Interviewer: An arginine on one helix of our target, holo-[acyl-carrier-protein] synthase from a candidate division WOR-3 bacterium, meets both backbone and side chains of a nanobody's CDR3 loop.

The target sequence: MTLFKMISVGVDIVSVRRISFLIEKYGNRFLERVYSKRERNYCNGKKDPPICFAGKFAAKEAVIKALSLKNVSLKNIEILNSDGAPFVVVNGEVINGVSISVSHERDFAVAVCAFIKEV

The starting nanobody: EVQLVESGGGLVQAGDSLRLSCTASGRTSGIKLMAWFRQAPGKEREFVSVILPFIGLTDYADSVRGRFSISADSAKNTVYLQMNSLKPEDTAVYYCAVTNYLTGSTYFEPEDYDHWGQGTQVTVSS

A model of the two together, with the target as the first chain:
């Protein structure tokens, strides 16, 4: 019997201006519903926090798509960093076998999540 | 692709209530914004109300705030607009709109939405 490796990919794009608008409009009502305390502390330490928040939003959506997650709050899909490398925690559990890449261009953040599983 | 079907429009008297429904079908997971717009004859399509289901927040145009209420039933992929204390000025075709993306700047503009229903007529006589 030969095991195949399957790759699931998710991608998402988010406007930094839209994230800035939601932060300005709703403040912590938006931030606390979408981002964990650790994520908010991380992004609020950045030079331009809305860019960081947009990147994490896009990454959370990419994870949802790649893992086919259902009924999981965005707050509970954490995009965290260790030694500059991102890793994913879902409902408190570190997810192995995922790779995340986030890119920013002035007005947008794009994130890709690749998930490799044996079938 | 998402398809939207509005219902619940009709002819009513000033002061009456109506409830509009919009049911989404197709690829409905991940909808970020669900909104109602309206267009009166000879006027541009204007924002009425929005719900952001992923964070449970709502907003309204000033002209309808306090009279209209937006809600969603995620199990039925349906958004509702409860319209109370209707005025002749509310006469318009009402459109349901959605988007899966946070790529626009705000949520007040028709360009912020990428799927639209065919509209339902609401007529309020004086």
């Amino acid at each position: 019997m030969t095991l195949f490796k399957m790759i699931s990919v998710g991608v998402d794009i988010v406007s930094v201006r839209r994230i800035s608008f939601l932060i300005e409009k709703y403040g912590n009502r938006f931030l606390e519903r979408v981002y964990s305390k650790r994520e908010r502390n991380y992004c609020n330490g950045k030079k331009d926090p809305p860019i960081c928040f947009a990147g994490k939003f896009a990454a959370k959506e990419a994870v949802i798509k790649a893992l086919s997650l259902k009924n999981v709050s965005l707050k509970n899909i954490e995009i965290l960093n260790s030694d500059g490398a991102p890793f994913v925690v879902v409902n408190g559990e570190v997810i192995n076998g995922v790779s995340i890449s986030v890119s920013h261009e002035r007005d947008f953040a794009v994130a890709v999540c690749a998930f490799i599983k044996e079938v | 692709e998402v398809q939207l079907v509005e219902s619940g429009g009709g002819l009513v008297q000033a002061g009456d209530s109506l409830r509009l429904s919009c049911t989404a079908s197709g690829r409905t997971s991940g909808i970020k914004l669900m909104a109602w717009f309206r267009q009166a004859p000879g006027k541009e399509r204007e924002f009425v109300s929005v719900i952001l289901p992923f964070i449970g927040l709502t907003d309204y145009a000033d002209s309808v705030r306090g009279r209209f209420s937006i809600s969603a039933d995620s199990a039925k992929n349906t958004v509702y607009l409860q319209m109370n204390s209707l005025k002749p000025e509310d006469t318009a075709v009402y459109y349901c709109a959605v988007t899966n993306y946070l790529t626009g700047s705000t949520y007040f503009e028709p360009e912020d939405y990428d799927h639209w229903g065919q509209g339902t007529q609401v007529t309020v006589s004086s």

How should I read the results?

Designer: The structures are models, so every effect on binding is a prediction, not a measurement. Numbering is sequential along each chain. Substituted residues are the binder's, and those they touch are the target's. Each round builds on the best design so far, the template.

Interviewer: In CDR3, S105 hydrogen-bonds to R17. Would S105->W improve the binder?

Designer: Probably not; it looks far worse. Tryptophan lies against R17 without the hydrogen bond, and may be too bulky here.

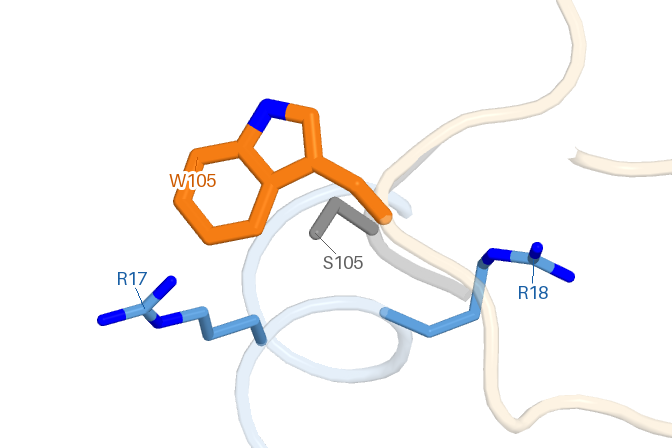
S105->W near R17 and R18, with the old side chain gray, the new orange and target residues blue. Dashes in these pictures mark polar contacts in a single prediction; some don't hold up in repeat predictions, and the text doesn't count them.

Interviewer: Next is T103->L + F108->Y in CDR3, where T103 touches I13 and the binder's F108 touches F21. Is this worse than the template?

Designer: No, it's predicted to be better, and becomes the template. L103 reaches I13, V14 and the target's own F108, and bonds to R18 through its backbone, while Y108 stays on F21. Leucine plausibly suits those hydrophobic strand residues, though either substitution could be responsible.

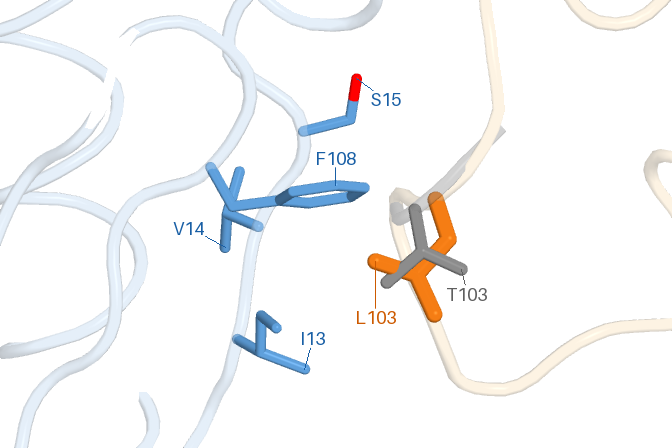
T103->L beside the target's I13, V14, S15 and F108.

Interviewer: CDR2's F54 touches V34, F57 and L74; CDR3's Y107 touches F21 and hydrogen-bonds to Y26. Does F54->Y + Y107->F bind the target worse?

Designer: No, the predictions are about equivalent, so the template stays. Y54 keeps only L74, while F107 rests against F21, K25 and Y26 without the hydrogen bond. Tyrosine's hydroxyl may be dispensable at 107, unless the two effects cancel.

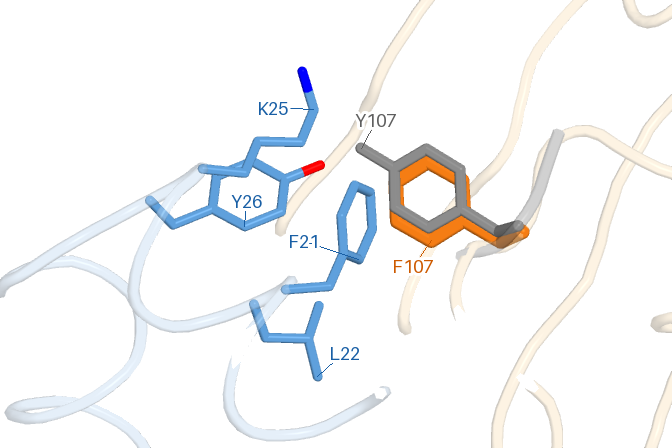
Y107->F among F21, L22, K25 and Y26.

Interviewer: D59 in CDR2 forms a salt bridge with K25. Is D59->Y a poorer binder?

Designer: Yes, a far poorer one in prediction, and it finds no reliable placement. Losing the charge opposite K25 is a plausible cause.

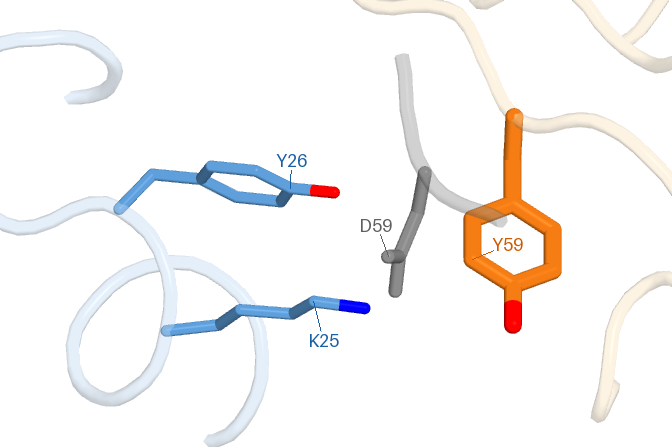
D59->Y near K25 and Y26.

Interviewer: I55 in CDR2 leans on F30 and R33, with a backbone hydrogen bond to R33. Would I55->A help?

Designer: Probably, yes; it looks better and is carried forward. The backbone bond survives, the binder's F54 gains F30, and CDR3 adds hydrogen bonds to R17 and R18. A smaller side chain may let the loops settle closer.

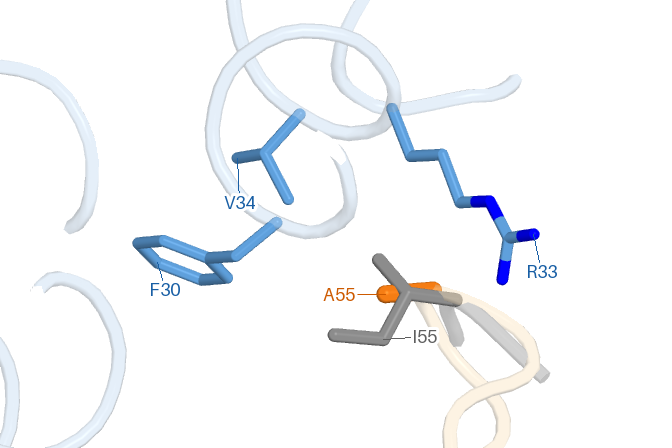
I55->A beside F30, R33 and V34.

Interviewer: Y107 now lies against F21, K25 and Y26. Is Y107->R worse than the template?

Designer: Yes, far worse by prediction. Arginine still bonds to Y26 but leaves F21 and K25, and the contacts gained last round disappear. Positive charge probably sits badly near K25 and R18.

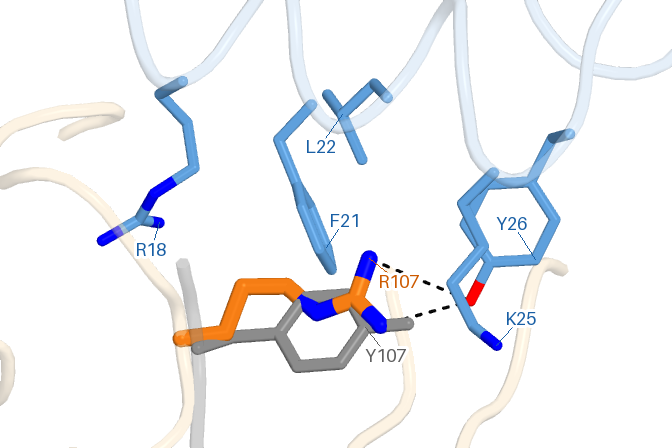
Y107->R among R18, F21, K25 and Y26.

Interviewer: Y107->K + D112->I replaces that same tyrosine and a CDR3 aspartate salt-bridged to R18. Is it worse at binding the target?

Designer: Yes, it is predicted to be far worse. The binder shifts, K107 keeps only a backbone bond to R18, and I112 merely grazes that arginine. Losing the ring, the salt bridge or both could explain it.

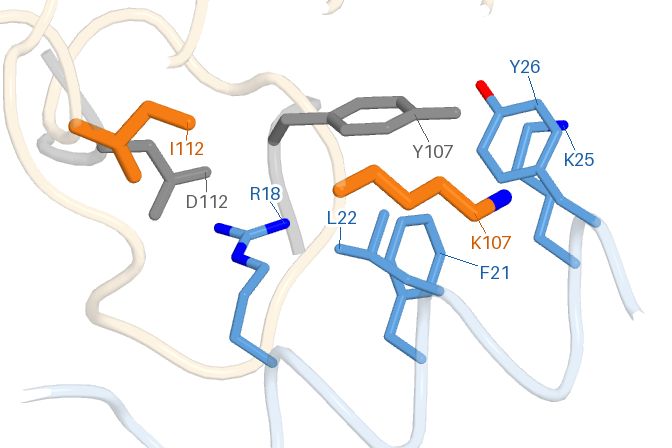
Y107->K + D112->I near R18, F21 and Y26.

Interviewer: And Y107->V + D112->G, at those same contacts: a poorer binder?

Designer: Yes, a far poorer one is expected. V107 touches R18 instead of the aromatic residues, G112 has no lasting contact, and the binder's T106 loses F21. No positive residue is added here, so the missing ring or acid may be enough.

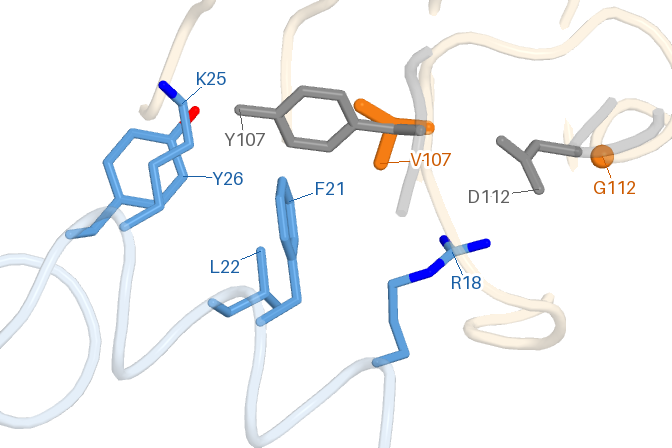
Y107->V + D112->G near R18, F21 and Y26.

Interviewer: P53 in CDR2 has no lasting target contact. Would P53->T improve things?

Designer: Probably, yes; it looks better and joins the template. Threonine makes no steady contact either, but the binder's A55 gains packing with R33 and Y107 reaches L22, while G104 loses a backbone bond to R18. The effect seems indirect, perhaps through a freer loop.

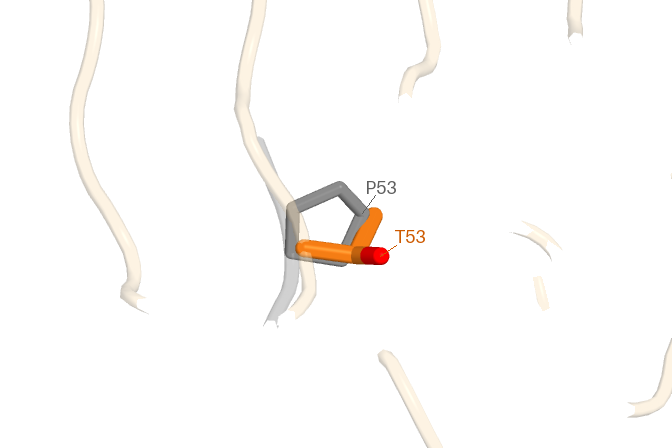
P53->T, with no target residue close enough to draw.

Interviewer: L57 in CDR2 nestles among Y26, R29, F30 and R33. Is L57->P worse than the template?

Designer: Yes, the prediction is far worse, with no trustworthy arrangement of the complex. Proline has less reach and may distort the backbone.

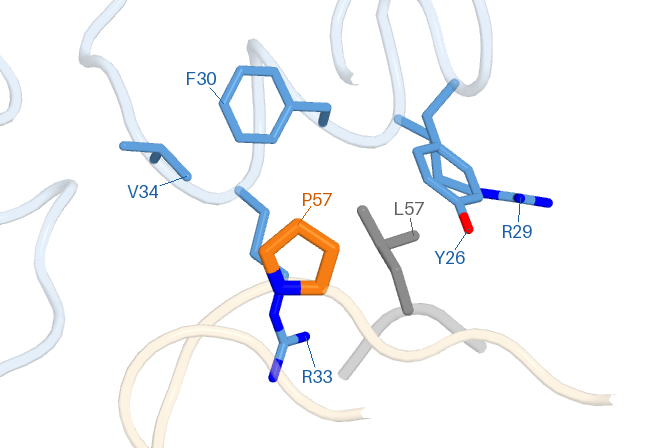
L57->P near Y26, R29, F30 and R33.

Interviewer: In CDR3, L102 touches F57 and pairs backbones with S15, while L103 covers I13, V14 and the target's F108. Does L102->F + L103->K bind worse?

Designer: Yes, it is modelled as worse. F102 spreads across V14, R18, I19, L22 and F57 but loses the S15 bond, and K103 keeps only its backbone bond to R18. The wider contact apparently can't offset those losses.

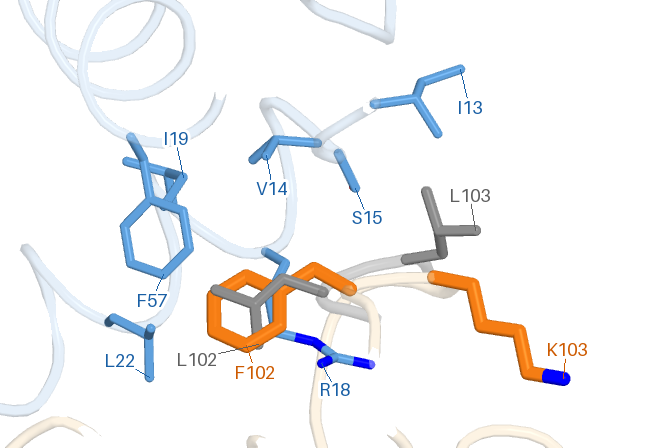
L102->F + L103->K near I13, V14, S15 and F57.

Interviewer: CDR1's K32 touches F57 and salt-bridges to E61, while D112 now only brushes R18. Is K32->T + D112->R a poorer binder?

Designer: Yes, far poorer in prediction, without a dependable binding position. Threonine can't supply that salt bridge, and arginine may repel R18; their effects can't be separated.

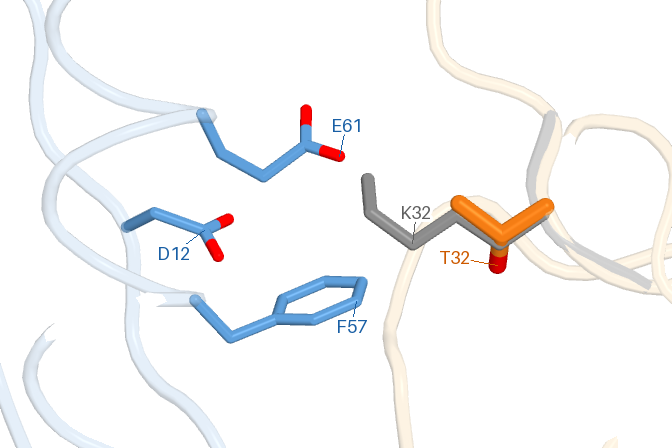
K32->T near D12, F57 and E61, with the variant laid onto the earlier design's pose.

Interviewer: CDR1's L33 just skims R18, and D59 pairs with K25. Would L33->E + D59->M help?

Designer: Probably not; it looks far worse. E33 gains a salt bridge to R18, and M59 touches F21 and K25 without one. The binder's Y107 loses F21 and L22. As with tyrosine at 59, the missing acid is a suspect, though E33 may contribute.

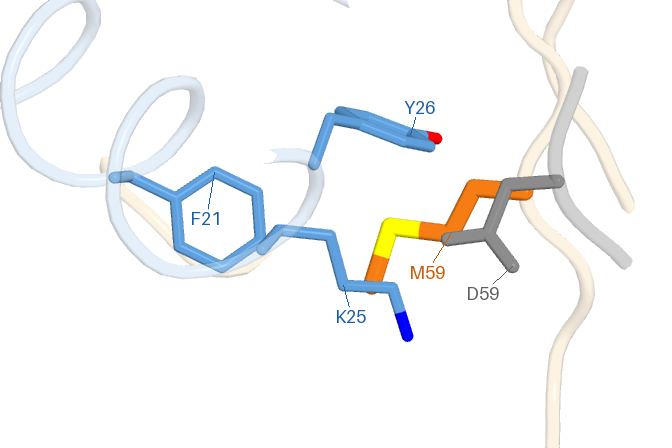
D59->M beside F21, K25 and Y26.

Interviewer: L52 in CDR2 rests on L22. Is L52->R worse than the template?

Designer: Yes, it's predicted to be far worse, and its placement is uncertain. A long, charged side chain probably fits poorly against that hydrophobic spot.

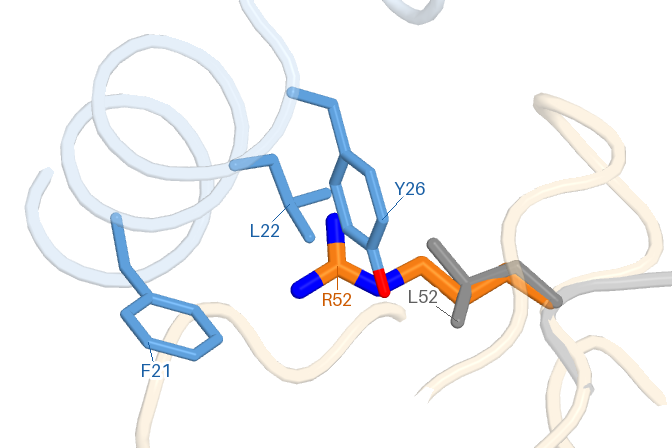
L52->R near F21, L22 and Y26, with the variant laid onto the earlier design's pose.

Interviewer: F54 spans F30, V34, F57 and L74; CDR3's T106 touches F21 and bonds to R18 through its backbone. Does F54->L + T106->D bind worse?

Designer: Yes, far worse binding is expected. D106 keeps threonine's contacts, while L54 retains only L74. Y54 lost V34 and F57 too, in a variant that held level, so lost contacts alone may not explain this. The missing ring or the new charge could matter.

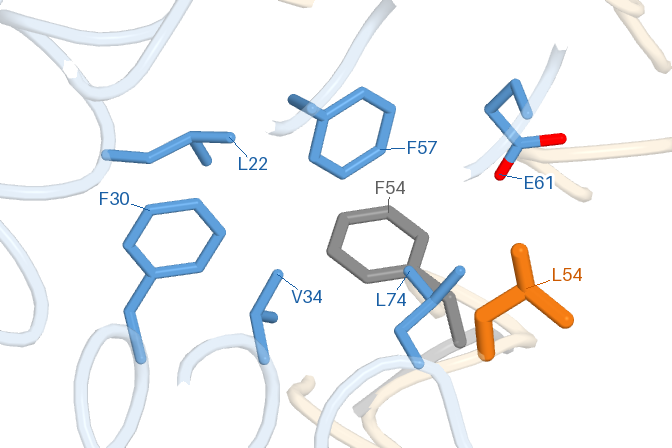
F54->L among F30, V34, F57 and L74.

Interviewer: Y107 touches F21, L22 and K25 and bonds to Y26. Is Y107->T a poorer binder?

Designer: Yes, poorer by prediction. Threonine keeps only F21 and is probably too small to cover the helix face.

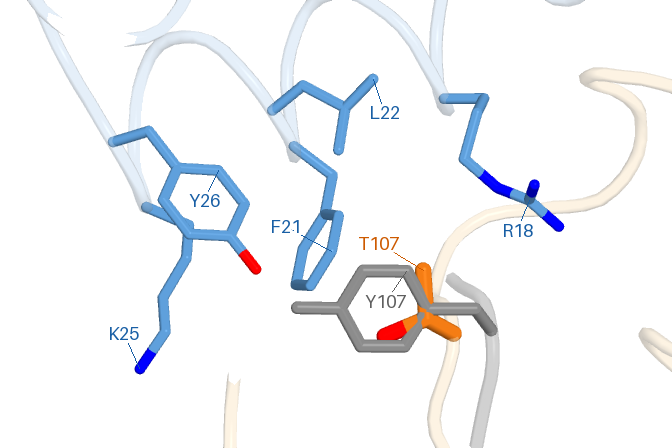
Y107->T among F21, L22, K25 and Y26.

Interviewer: Which design comes out best?

Designer: The one carrying P53->T + I55->A + T103->L + F108->Y. It is predicted to bind far better than the start, with a confidently modelled interface.

Its sequence: EVQLVESGGGLVQAGDSLRLSCTASGRTSGIKLMAWFRQAPGKEREFVSVILTFAGLTDYADSVRGRFSISADSAKNTVYLQMNSLKPEDTAVYYCAVTNYLLGSTYYEPEDYDHWGQGTQVTVSS

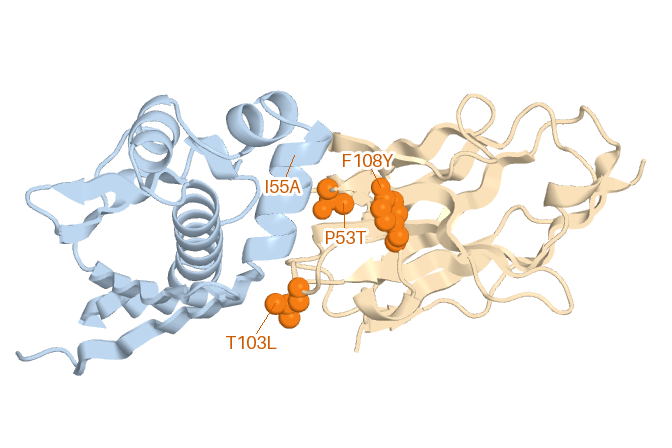
The final complex, with the target pale blue, the binder pale orange and side chains that differ from the start as orange spheres.

Interviewer: What does this target want from a binder?

Designer: The predictions favor hydrophobic coverage flanked by matched charges. That means leucines at binder positions 52, 57, 102 and 103, and aromatic rings at 54, facing F30 and F57, and at 107, facing F21. They favor D59 opposite K25, probably K32 opposite E61, and backbone hydrogen bonds to S15, R18, Y26 and R33. Small residues suit 55 and 105, and threonine beats proline at 53.

They disfavor arginine at 52 or 107, proline at 57, tryptophan at 105, and giving up the ring at 107 or the acid at 59. The preferences at 32, 54, 102 and 103 are less certain, since those positions change only in paired substitutions.